Side-chain swaps in an antibody Fv against an FMN-binding protein

The target is the pyridoxamine 5'-phosphate oxidase-related FMN-binding protein from Actinomycetes.

Target sequence: MLDNALRKAAAIWVAPDGHPAKLVWALWRDGAALVVTGGTEQRVDGLADGVPCTVTVRSPSTHSHLLTATATARLVTPDEDTALALRTARLNANPEWDSVHRLEFP

Starting Fv, numbered sequentially along each chain: VH: QVQLVQSGAEVKKPGASVKVSCKASGYTFTDYYMHWVRQAPGQGLEWMGYIDPDDGETKYAQNFQDRVTMTRDTSISTAYMELSRLRSDDTAVYYCARNASPTPDHPLFDYWGQGTTVTVSS VL: DIVMSQSPSSLSASVGDRVTITCKSSQSLSIPGEEDELLAWYQQKPGKSPKLLIYWMNILVSGVPDRFSGSGSGTDFTLTISSLQPEDFATYYCQQDLDGVTFGQGTKLEIK

Predicted starting complex, target first:
Amino acid sequence: MLDNALRKAAAIWVAPDGHPAKLVWALWRDGAALVVTGGTEQRVDGLADGVPCTVTVRSPSTHSHLLTATATARLVTPDEDTALALRTARLNANPEWDSVHRLEFP
Amino acid sequence: QVQLVQSGAEVKKPGASVKVSCKASGYTFTDYYMHWVRQAPGQGLEWMGYIDPDDGETKYAQNFQDRVTMTRDTSISTAYMELSRLRSDDTAVYYCARNASPTPDHPLFDYWGQGTTVTVSS
Amino acid sequence: DIVMSQSPSSLSASVGDRVTITCKSSQSLSIPGEEDELLAWYQQKPGKSPKLLIYWMNILVSGVPDRFSGSGSGTDFTLTISSLQPEDFATYYCQQDLDGVTFGQGTKLEIK
Repeated sequence: MLDNALRKAAAIWVAPDGHPAKLVWALWRDGAALVVTGGTEQRVDGLADGVPCTVTVRSPSTHSHLLTATATARLVTPDEDTALALRTARLNANPEWDSVHRLEFP
Repeated sequence: QVQLVQSGAEVKKPGASVKVSCKASGYTFTDYYMHWVRQAPGQGLEWMGYIDPDDGETKYAQNFQDRVTMTRDTSISTAYMELSRLRSDDTAVYYCARNASPTPDHPLFDYWGQGTTVTVSS
Repeated sequence: DIVMSQSPSSLSASVGDRVTITCKSSQSLSIPGEEDELLAWYQQKPGKSPKLLIYWMNILVSGVPDRFSGSGSGTDFTLTISSLQPEDFATYYCQQDLDGVTFGQGTKLEIK
């Protein structure tokens, strides 16, 4: 259920521990969500390597139900294939982000 | 390249039904919600509802709840909107629009079909 | 339902002018505890389908010229075109994406 919602989501809310949630574009890959921040992209205060985050996505069902999960953020450097996928998994075709984080779920 | 191609213009009499198609290409059809929006001549945009192409689940705007049916055929990447018991004030251009947003409740319409003109006249 | 009210309904302007179009919602377009405003702007030229310009209040879609900008918060929102070009004469719609989907009634921008 959560995996299906994340796979269908083009964007998710990410709330680093102690900080408000921000809506960011996401790429689902290998059971985790990759997000880009900074530069041309949304800024997410408190997002950093090792930080616990609450990830919120709305259920794909018509019940208007929010699904939440706890993740740990990992600062990553994407390889070329992953970077290309991140660029195509979002509205803005030529983003210039500062950081990429992998949101890992237990 | 993402493309939504709609069926051609229709002329209908009051009381009839119309079924508009929207064929998607250039992306994975089942990964994005499909919405329908109409525009009466000289008027603004009116949201009609959505379908999740993956499982066929729908939600309709209250004004259309008893007259609209949205379906899809995943084998040909095509969404359909059928409006029954047509009235003259249903004369409009009908658009399909892909939702880029993670939920159908917070839609962002990044790609639109070219529109289908439906004329309802006595 | 969240009602979206645009003003003006129409305006005339010249190439090079700075133009502002406003959109007011009947209730706040933020989720409590969230900073994002769930508001989008679309451009529609006659005989064409709408084109998304701005989402989440102030994020410009790739390929949209930087003379377009969005601002506002809560219930009051503004689309600004800093220096009008001939291709900017169109009708502009705001859209809330907080609860259901409603569009403003549109603002027609005409050549003076």

Every structure here, and every gain, loss or tie, is computed rather than measured.

Light-chain Tyr55, a framework residue, hydrogen-bonds to target Trp25 and rests against both Trp25 and Leu91. Is Y55S a favourable swap for binding? No, it is predicted to be unfavourable. The variant cannot be placed reliably on the target, perhaps because serine is too short to replace the ring's packing. The starting design remains the parent, the one that receives the next swaps.

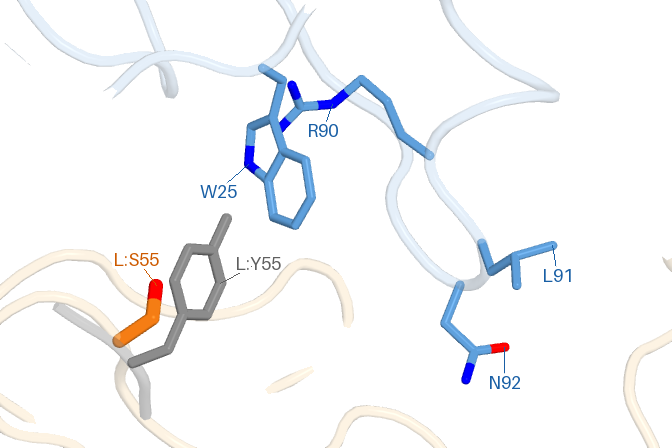
Light-chain Y55S beside target Trp25 and Leu91, with the old side chain gray, the new one orange and target residues blue. Here and below, any dashes link polar atoms that lie close in one sampled model; the description keeps to bonds found in a majority of the models.

Heavy-chain Glu57, in CDR-H2, makes no lasting target contact. Does E57H make the association less stable? No, predicted stability is about the same, so the parent stays. The histidine and heavy-chain Tyr33 now meet target His63, and heavy-chain Asp54 forms a salt bridge with target Lys8, but these additions apparently bring little.

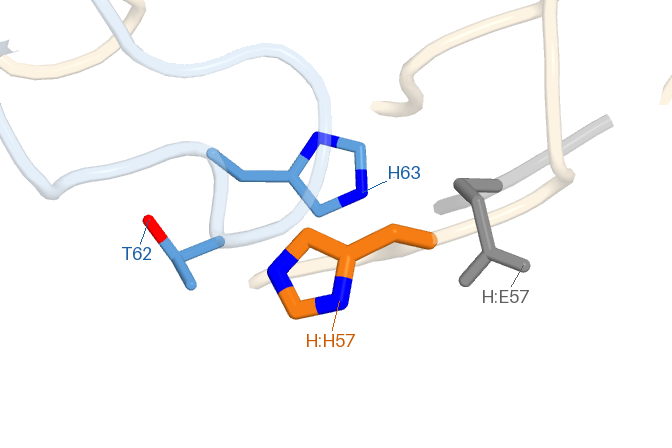
Heavy-chain E57H near target Thr62 and His63.

Light-chain Ile59 lies against target Gln42, light-chain Gly33 grazes target Ala21, and heavy-chain Asp31 has no regular partner. Would light-chain I59T and G33A with heavy-chain D31S give a better binder? No, an equivalent one is expected, and the swaps are dropped. All three new residues merely brush the target, and light-chain Asp36 stops packing against target Lys22.

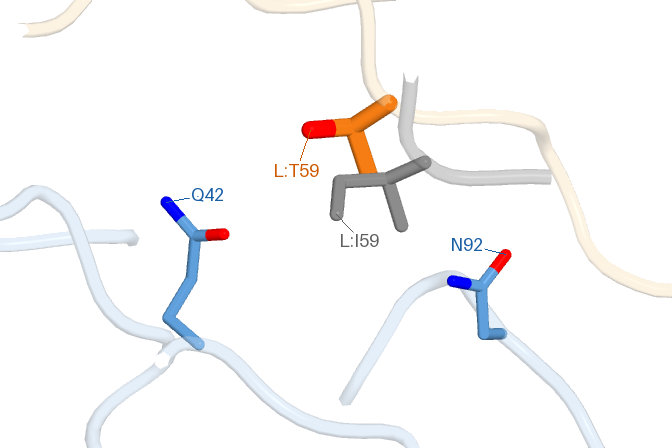
Light-chain I59T with target Gln42 and Asn92.

Does light-chain Y55R, replacing the ring beside target Trp25 and Leu91, undermine what the parent does well? Yes, modelled binding is weaker, with no dependable arrangement of the complex. Arginine has the length that serine lacks, so the missing feature may be tyrosine's flat ring and well-placed hydroxyl.

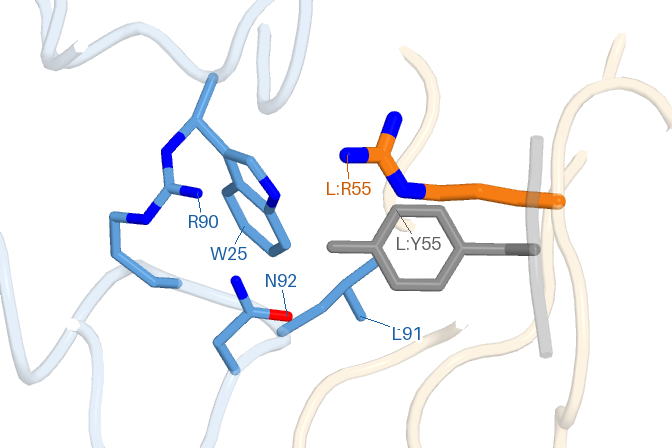
Light-chain Y55R near target Trp25, Arg90 and Leu91.

In CDR-L2, light-chain Trp56 covers target Ala11, Leu23, Val24, Trp25 and Gln42, while light-chain Val61 skims target Asn92. Is W56L with V61L a favourable change? No, the prediction is unfavourable, and the variant's position is uncertain. Leucine probably cannot span this largely nonpolar patch as an indole does, although the two swaps are not separated.

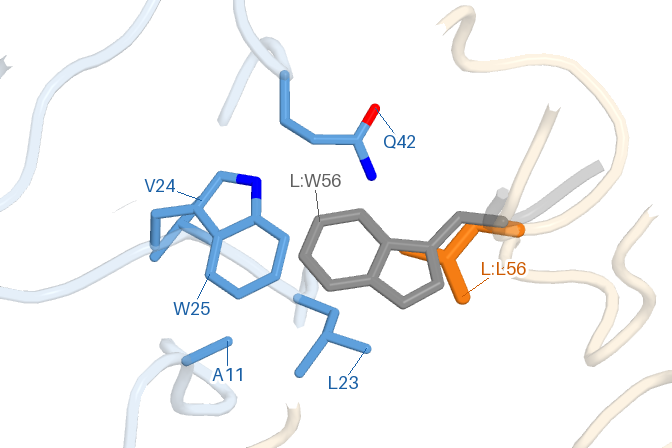
Light-chain W56L, laid onto the parent's pose, with target Ala11, Leu23 and Trp25.

Light-chain Ser62 touches target Asn92 and bonds to it through its backbone, light-chain Tyr55 sits on target Trp25 and Leu91, and heavy-chain Thr30 has no steady contact. Do light-chain S62E and Y55S with heavy-chain T30L destabilise the association? Yes, it is computed to be less stable. No trustworthy structure emerges. Y55S is unfavourable alone, and its companions do not rescue it.

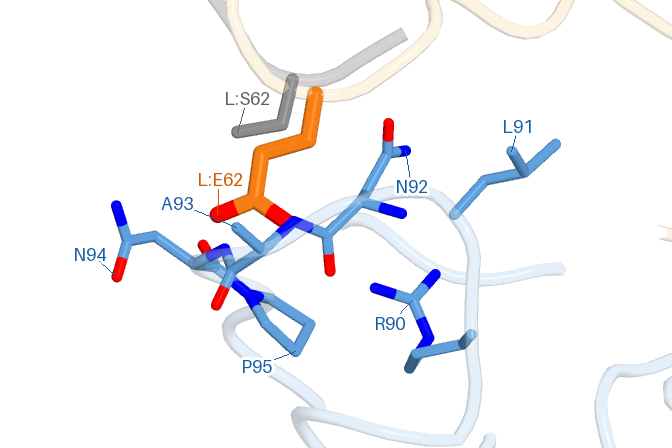
Light-chain S62E, laid onto the parent's pose, near target Leu91, Asn92 and Ala93.

Light-chain Asp36, in CDR-L1, forms a salt bridge with target Lys22 and hydrogen-bonds to target Gln42 and the Leu23 backbone. Would D36Y give a better binder? No, a worse one is predicted. Its contacts cannot be assigned with confidence, but a bulky ring plausibly fits poorly where a short polar group reaches several partners.

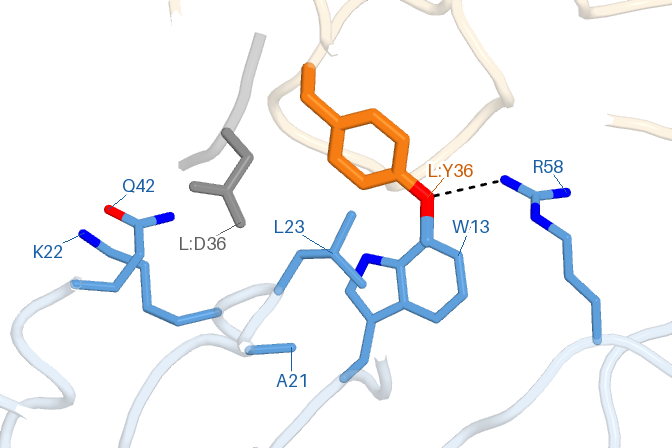
Light-chain D36Y among target Lys22, Leu23 and Gln42.

Heavy-chain Pro107, in CDR-H3, has no persistent target contact, and light-chain Ile59 leans on target Gln42. Does heavy-chain P107M with light-chain I59V undermine the parent's strengths? No, it builds on them with a large predicted gain, and this variant becomes the parent.

The valine still meets Gln42, and the methionine finds no steady partner. However, the Fv shifts: heavy-chain Thr103 and Asp105 now hydrogen-bond to the target backbone at Lys8 and Ala10 respectively, while light-chain Glu35 loses its packing against target Lys22. Removing proline may free CDR-H3 to reach these sites, though neither swap is tested alone.

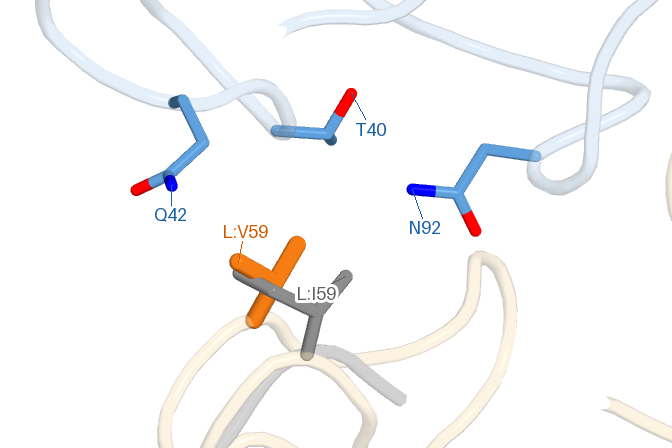
Light-chain I59V with target Thr40, Gln42 and Asn92.

Heavy-chain His106 rests on target Leu23, light-chain Asp36 engages target Lys22, Leu23 and Gln42, and light-chain Leu98, in CDR-L3, just reaches target His63. Is heavy-chain H106I with light-chain D36N and L98F favourable? Yes, predicted binding improves, and all three swaps pass into the new parent.

The isoleucine settles against target Ala11 and Trp25, suitable neighbours for a nonpolar side chain. The asparagine keeps the Gln42 bond but gives up the salt bridge, and the phenylalanine's backbone bonds to target Arg58. Heavy-chain Lys59 and Pro104 gain hydrogen bonds to target Ser61 and His63 respectively. Together these gains may outweigh the lost charge pair.

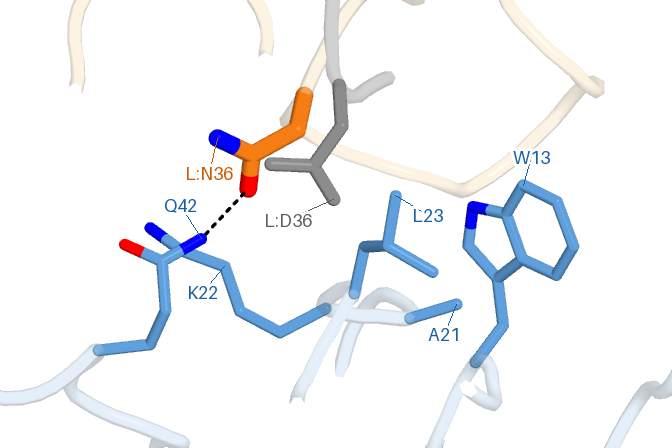
Light-chain D36N beside target Lys22, Leu23 and Gln42.

Heavy-chain Leu108 grazes target Leu91, light-chain Trp56 covers the nonpolar patch, and light-chain Phe98 bonds to target Arg58. Does heavy-chain L108R with light-chain W56K and F98Y make the association less stable? Yes, far less stable in the prediction, and no binding position is convincing. Placing positive charges near nonpolar surface is a likely cost, though the blame cannot be divided.

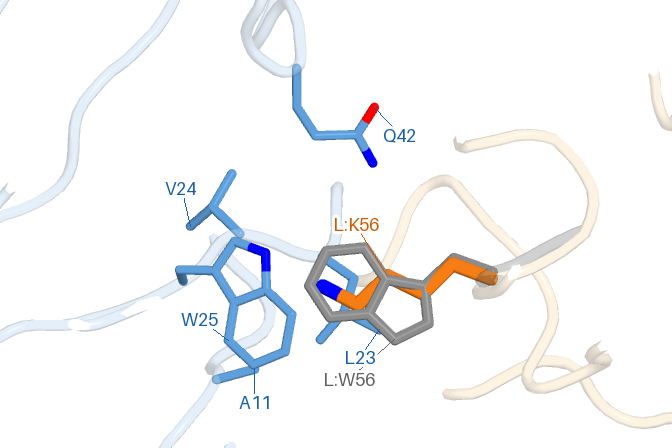
Light-chain W56K, laid onto the parent's pose, with target Ala11, Leu23 and Trp25.

Heavy-chain Ser101 brushes target Ala10 and Trp25, heavy-chain Ile106 contacts target Ala11 and Trp25, and light-chain Phe98 holds target Arg58. Would heavy-chain S101T and I106F with light-chain F98Y make a better binder? No, a much worse one is expected.

The threonine packs closer and the tyrosine keeps the Arg58 bond, but heavy-chain Phe106 trades target Trp25 for Trp13 and Leu23. Heavy-chain Asp105 and Lys59 lose their bonds to the target backbone at Ala11 and Ser61 respectively. Added bulk may be displacing the loops.

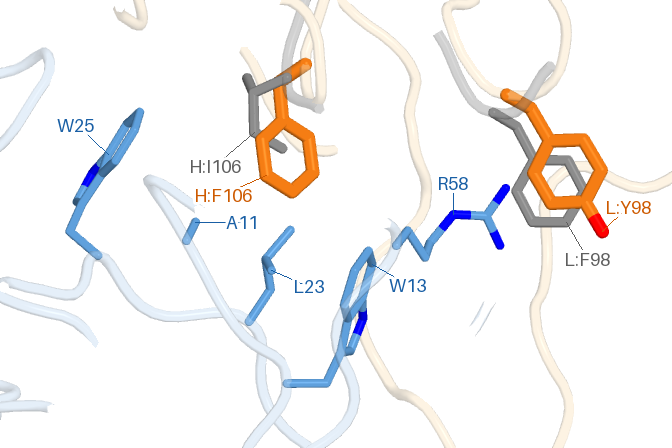
Heavy-chain I106F and light-chain F98Y with target Ala11, Trp13, Trp25 and Arg58.

Heavy-chain Asp105 hydrogen-bonds to the target backbone at Ala10 and Ala11, and also contacts target Ala9, Arg58 and Pro60. Does D105N undermine the parent? Yes, computed binding weakens. Asparagine retains the hydrogen bonds and adds one to target His63, though it loses packing against Ala10. A charged carboxylate may accept bonds from backbone NH groups more strongly than a neutral amide can.

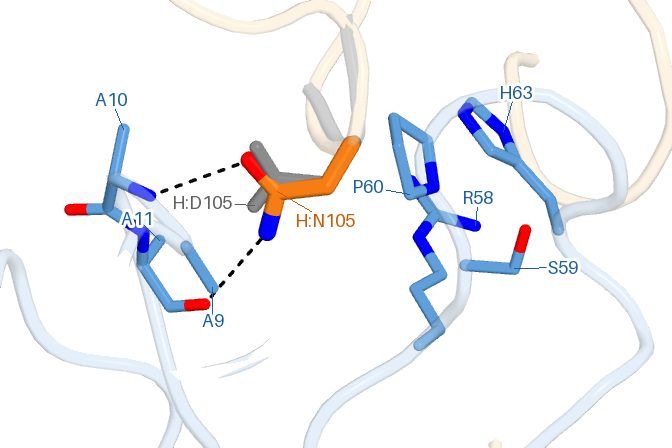
Heavy-chain D105N near target Ala10, Ala11, Arg58 and Pro60.

Light-chain Trp56 spans target Ala11, Leu23, Val24 and Trp25. Is W56Q alone a favourable swap? No, it is predicted to be strongly unfavourable. Of those partners, glutamine keeps only Leu23, while adding a hydrogen bond to target Gln42. That bond seems a poor substitute for broad nonpolar burial.

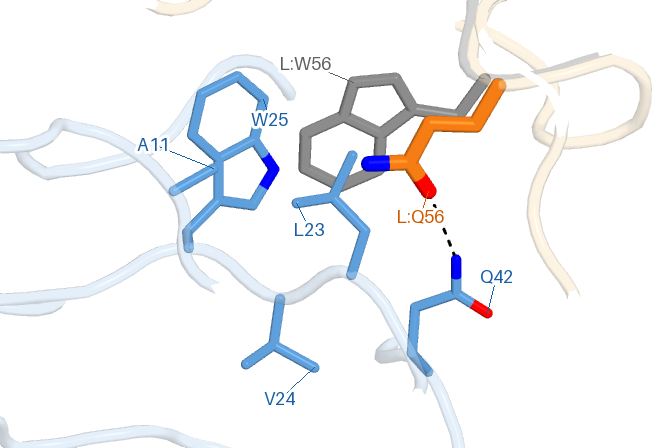
Light-chain W56Q with target Leu23, Val24, Trp25 and Gln42.

Heavy-chain Thr103 bonds to the target's Lys8 backbone, light-chain Tyr55 now bonds to target Trp25 and Asn92, and light-chain Asp97 forms a salt bridge with target Arg58. Does heavy-chain T103V with light-chain Y55W and D97L loosen the association? Yes, modelled stability falls sharply. All three still touch the target, but those polar links vanish, as does a backbone bond to target His63. Extra hydrophobic surface apparently cannot repay their combined loss.

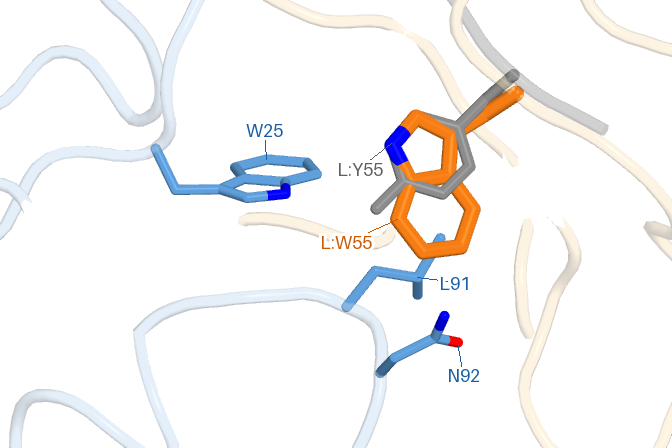
Light-chain Y55W beside target Trp25, Leu91 and Asn92.

Heavy-chain Ile106 meets target Ala11 and Trp25, light-chain Asn36 meets target Leu23 and Gln42, and light-chain Phe98 bonds to target Arg58. Would heavy-chain I106L with the light-chain reversions N36D and F98L give a better binder? No, a far worse one is predicted.

The salt bridge to target Lys22 returns, but heavy-chain Leu106 misses Ala11, and both light-chain residue 98 and heavy-chain Asp105 lose their backbone bonds to Arg58. Bonds to target Ser61 and His63 also go. This network seems to matter more than the restored charge pair.

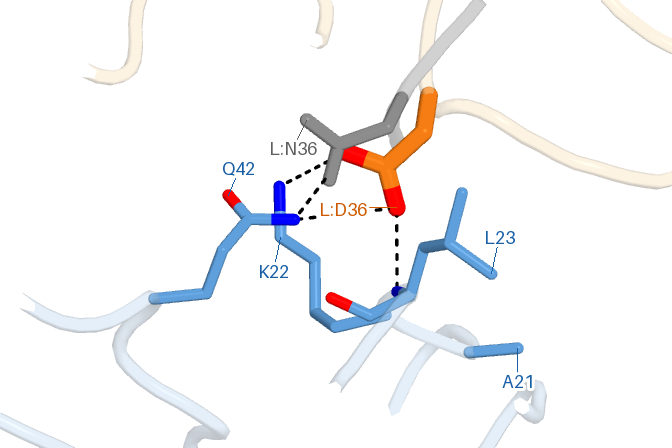
Light-chain N36D among target Lys22, Leu23 and Gln42.

On the light chain, Glu34 lies against target Trp13, Glu35 contacts target Pro20 and pairs with Lys22, and Tyr55 bonds to target Trp25 and Asn92. Do E34V, E35S and Y55L undermine what the parent does well? Yes, expected binding drops steeply. The valine keeps Trp13 and the serine bonds to the target's Ala21 backbone, but the salt bridge is gone, and the leucine packs without tyrosine's hydrogen bonds. Either loss could contribute.

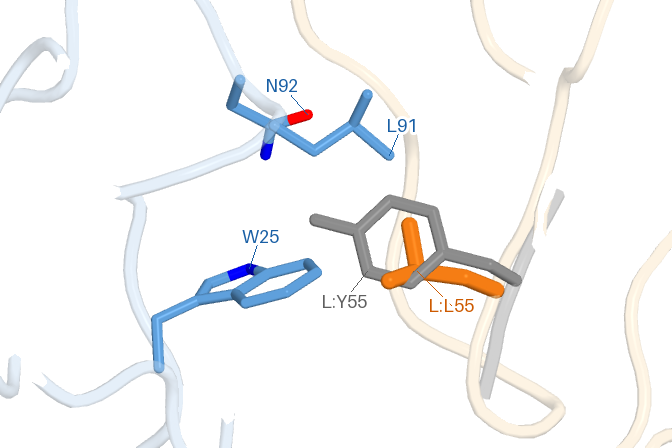
Light-chain Y55L with target Trp25, Leu91 and Asn92.

Heavy-chain Leu108 skims target Leu91, light-chain Leu38 rests on target Trp13, and light-chain Phe98 bonds to target Arg58. Is heavy-chain L108V with light-chain L38Y and F98A favourable? No, the computed effect is unfavourable. The tyrosine adds a hydrogen bond to Trp13 and wider packing, but the alanine loses Arg58, and heavy-chain Lys59 and Thr103 lose their bonds to the target backbone. A ring at light-chain 98 may help position its own backbone, since phenylalanine and tyrosine make the Arg58 bond while leucine and alanine do not.

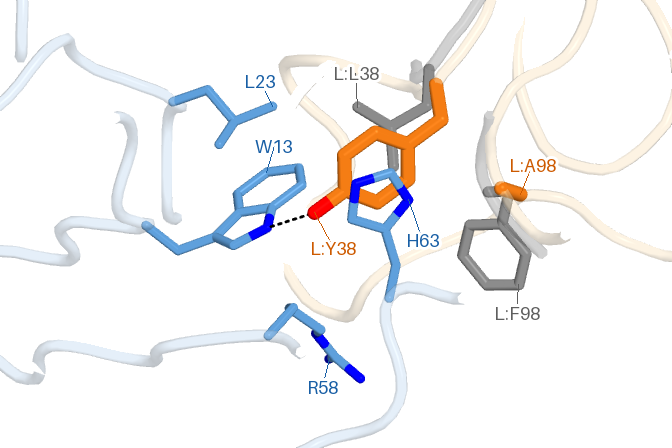
Light-chain L38Y and F98A near target Trp13, Leu23, Arg58 and His63.

Does light-chain E34A, shortening the glutamate that lies against target Trp13, make the association less stable? No, it is predicted to become more stable, and the swap is kept. The alanine meets target Ala21, light-chain Ser30 gains a hydrogen bond to Trp13, light-chain Ile31 reaches target Thr56, and heavy-chain Thr103 reaches target Pro60. Light-chain Tyr55 loses its bond to target Asn92. The smaller, uncharged side chain may let CDR-L1 settle more closely.

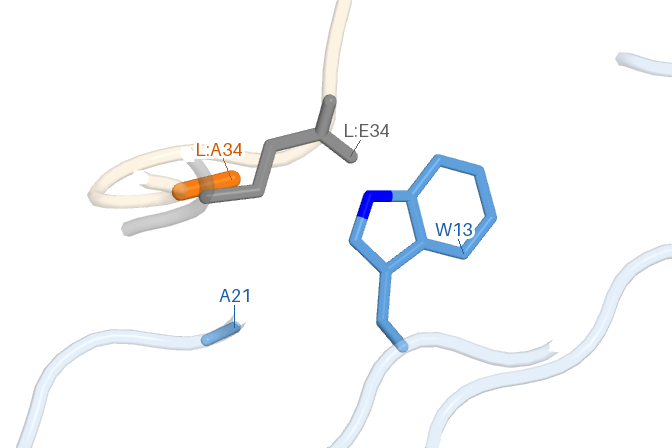
Light-chain E34A beside target Trp13 and Ala21.

This last variant is the best overall, carrying heavy-chain H106I and P107M with light-chain E34A, D36N, I59V and L98F. It is predicted to bind far better than the start, and its interface is modelled with confidence.

Final sequence: VH: QVQLVQSGAEVKKPGASVKVSCKASGYTFTDYYMHWVRQAPGQGLEWMGYIDPDDGETKYAQNFQDRVTMTRDTSISTAYMELSRLRSDDTAVYYCARNASPTPDIMLFDYWGQGTTVTVSS VL: DIVMSQSPSSLSASVGDRVTITCKSSQSLSIPGAENELLAWYQQKPGKSPKLLIYWMNVLVSGVPDRFSGSGSGTDFTLTISSLQPEDFATYYCQQDFDGVTFGQGTKLEIK

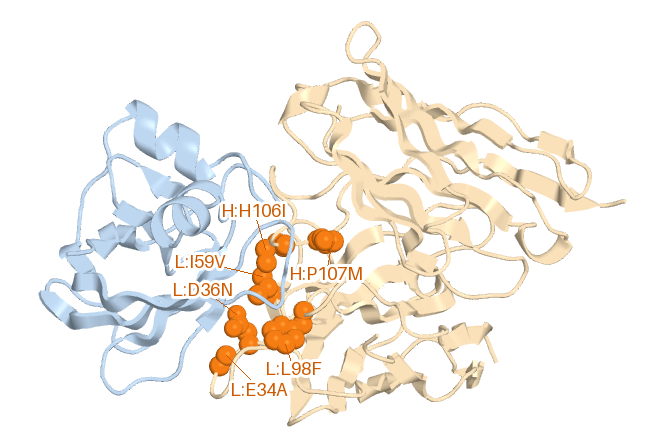
The whole final complex, with the target pale blue, the binder pale orange and side chains that differ from the start as orange spheres.

Against this target, the predictions favour an aromatic core: light-chain Trp56 across target Ala11, Leu23, Val24 and Trp25, and light-chain Tyr55 against target Trp25 and Leu91. They also favour a carboxylate at heavy-chain 105, facing the target backbone at Ala10 and Ala11, and a small alanine over glutamate at light-chain 34. Single swaps support each of these choices. Light-chain 36 appears to need a short polar side chain near target Gln42, though not necessarily a charged one.

Grouped swaps give more tentative support to heavy-chain Thr103 for its hydrogen bond, nonpolar heavy-chain Ile106 and Met107 (which ends up against target His63), light-chain Phe98, and acidic light-chain Glu35 and Asp97 opposite target Lys22 and Arg58. The predictions argue against shrinking or charging the aromatic core, crowding light-chain 36, and adding local contacts at the expense of the hydrogen bonds around target Lys8, Ala11, Arg58 and Ser61.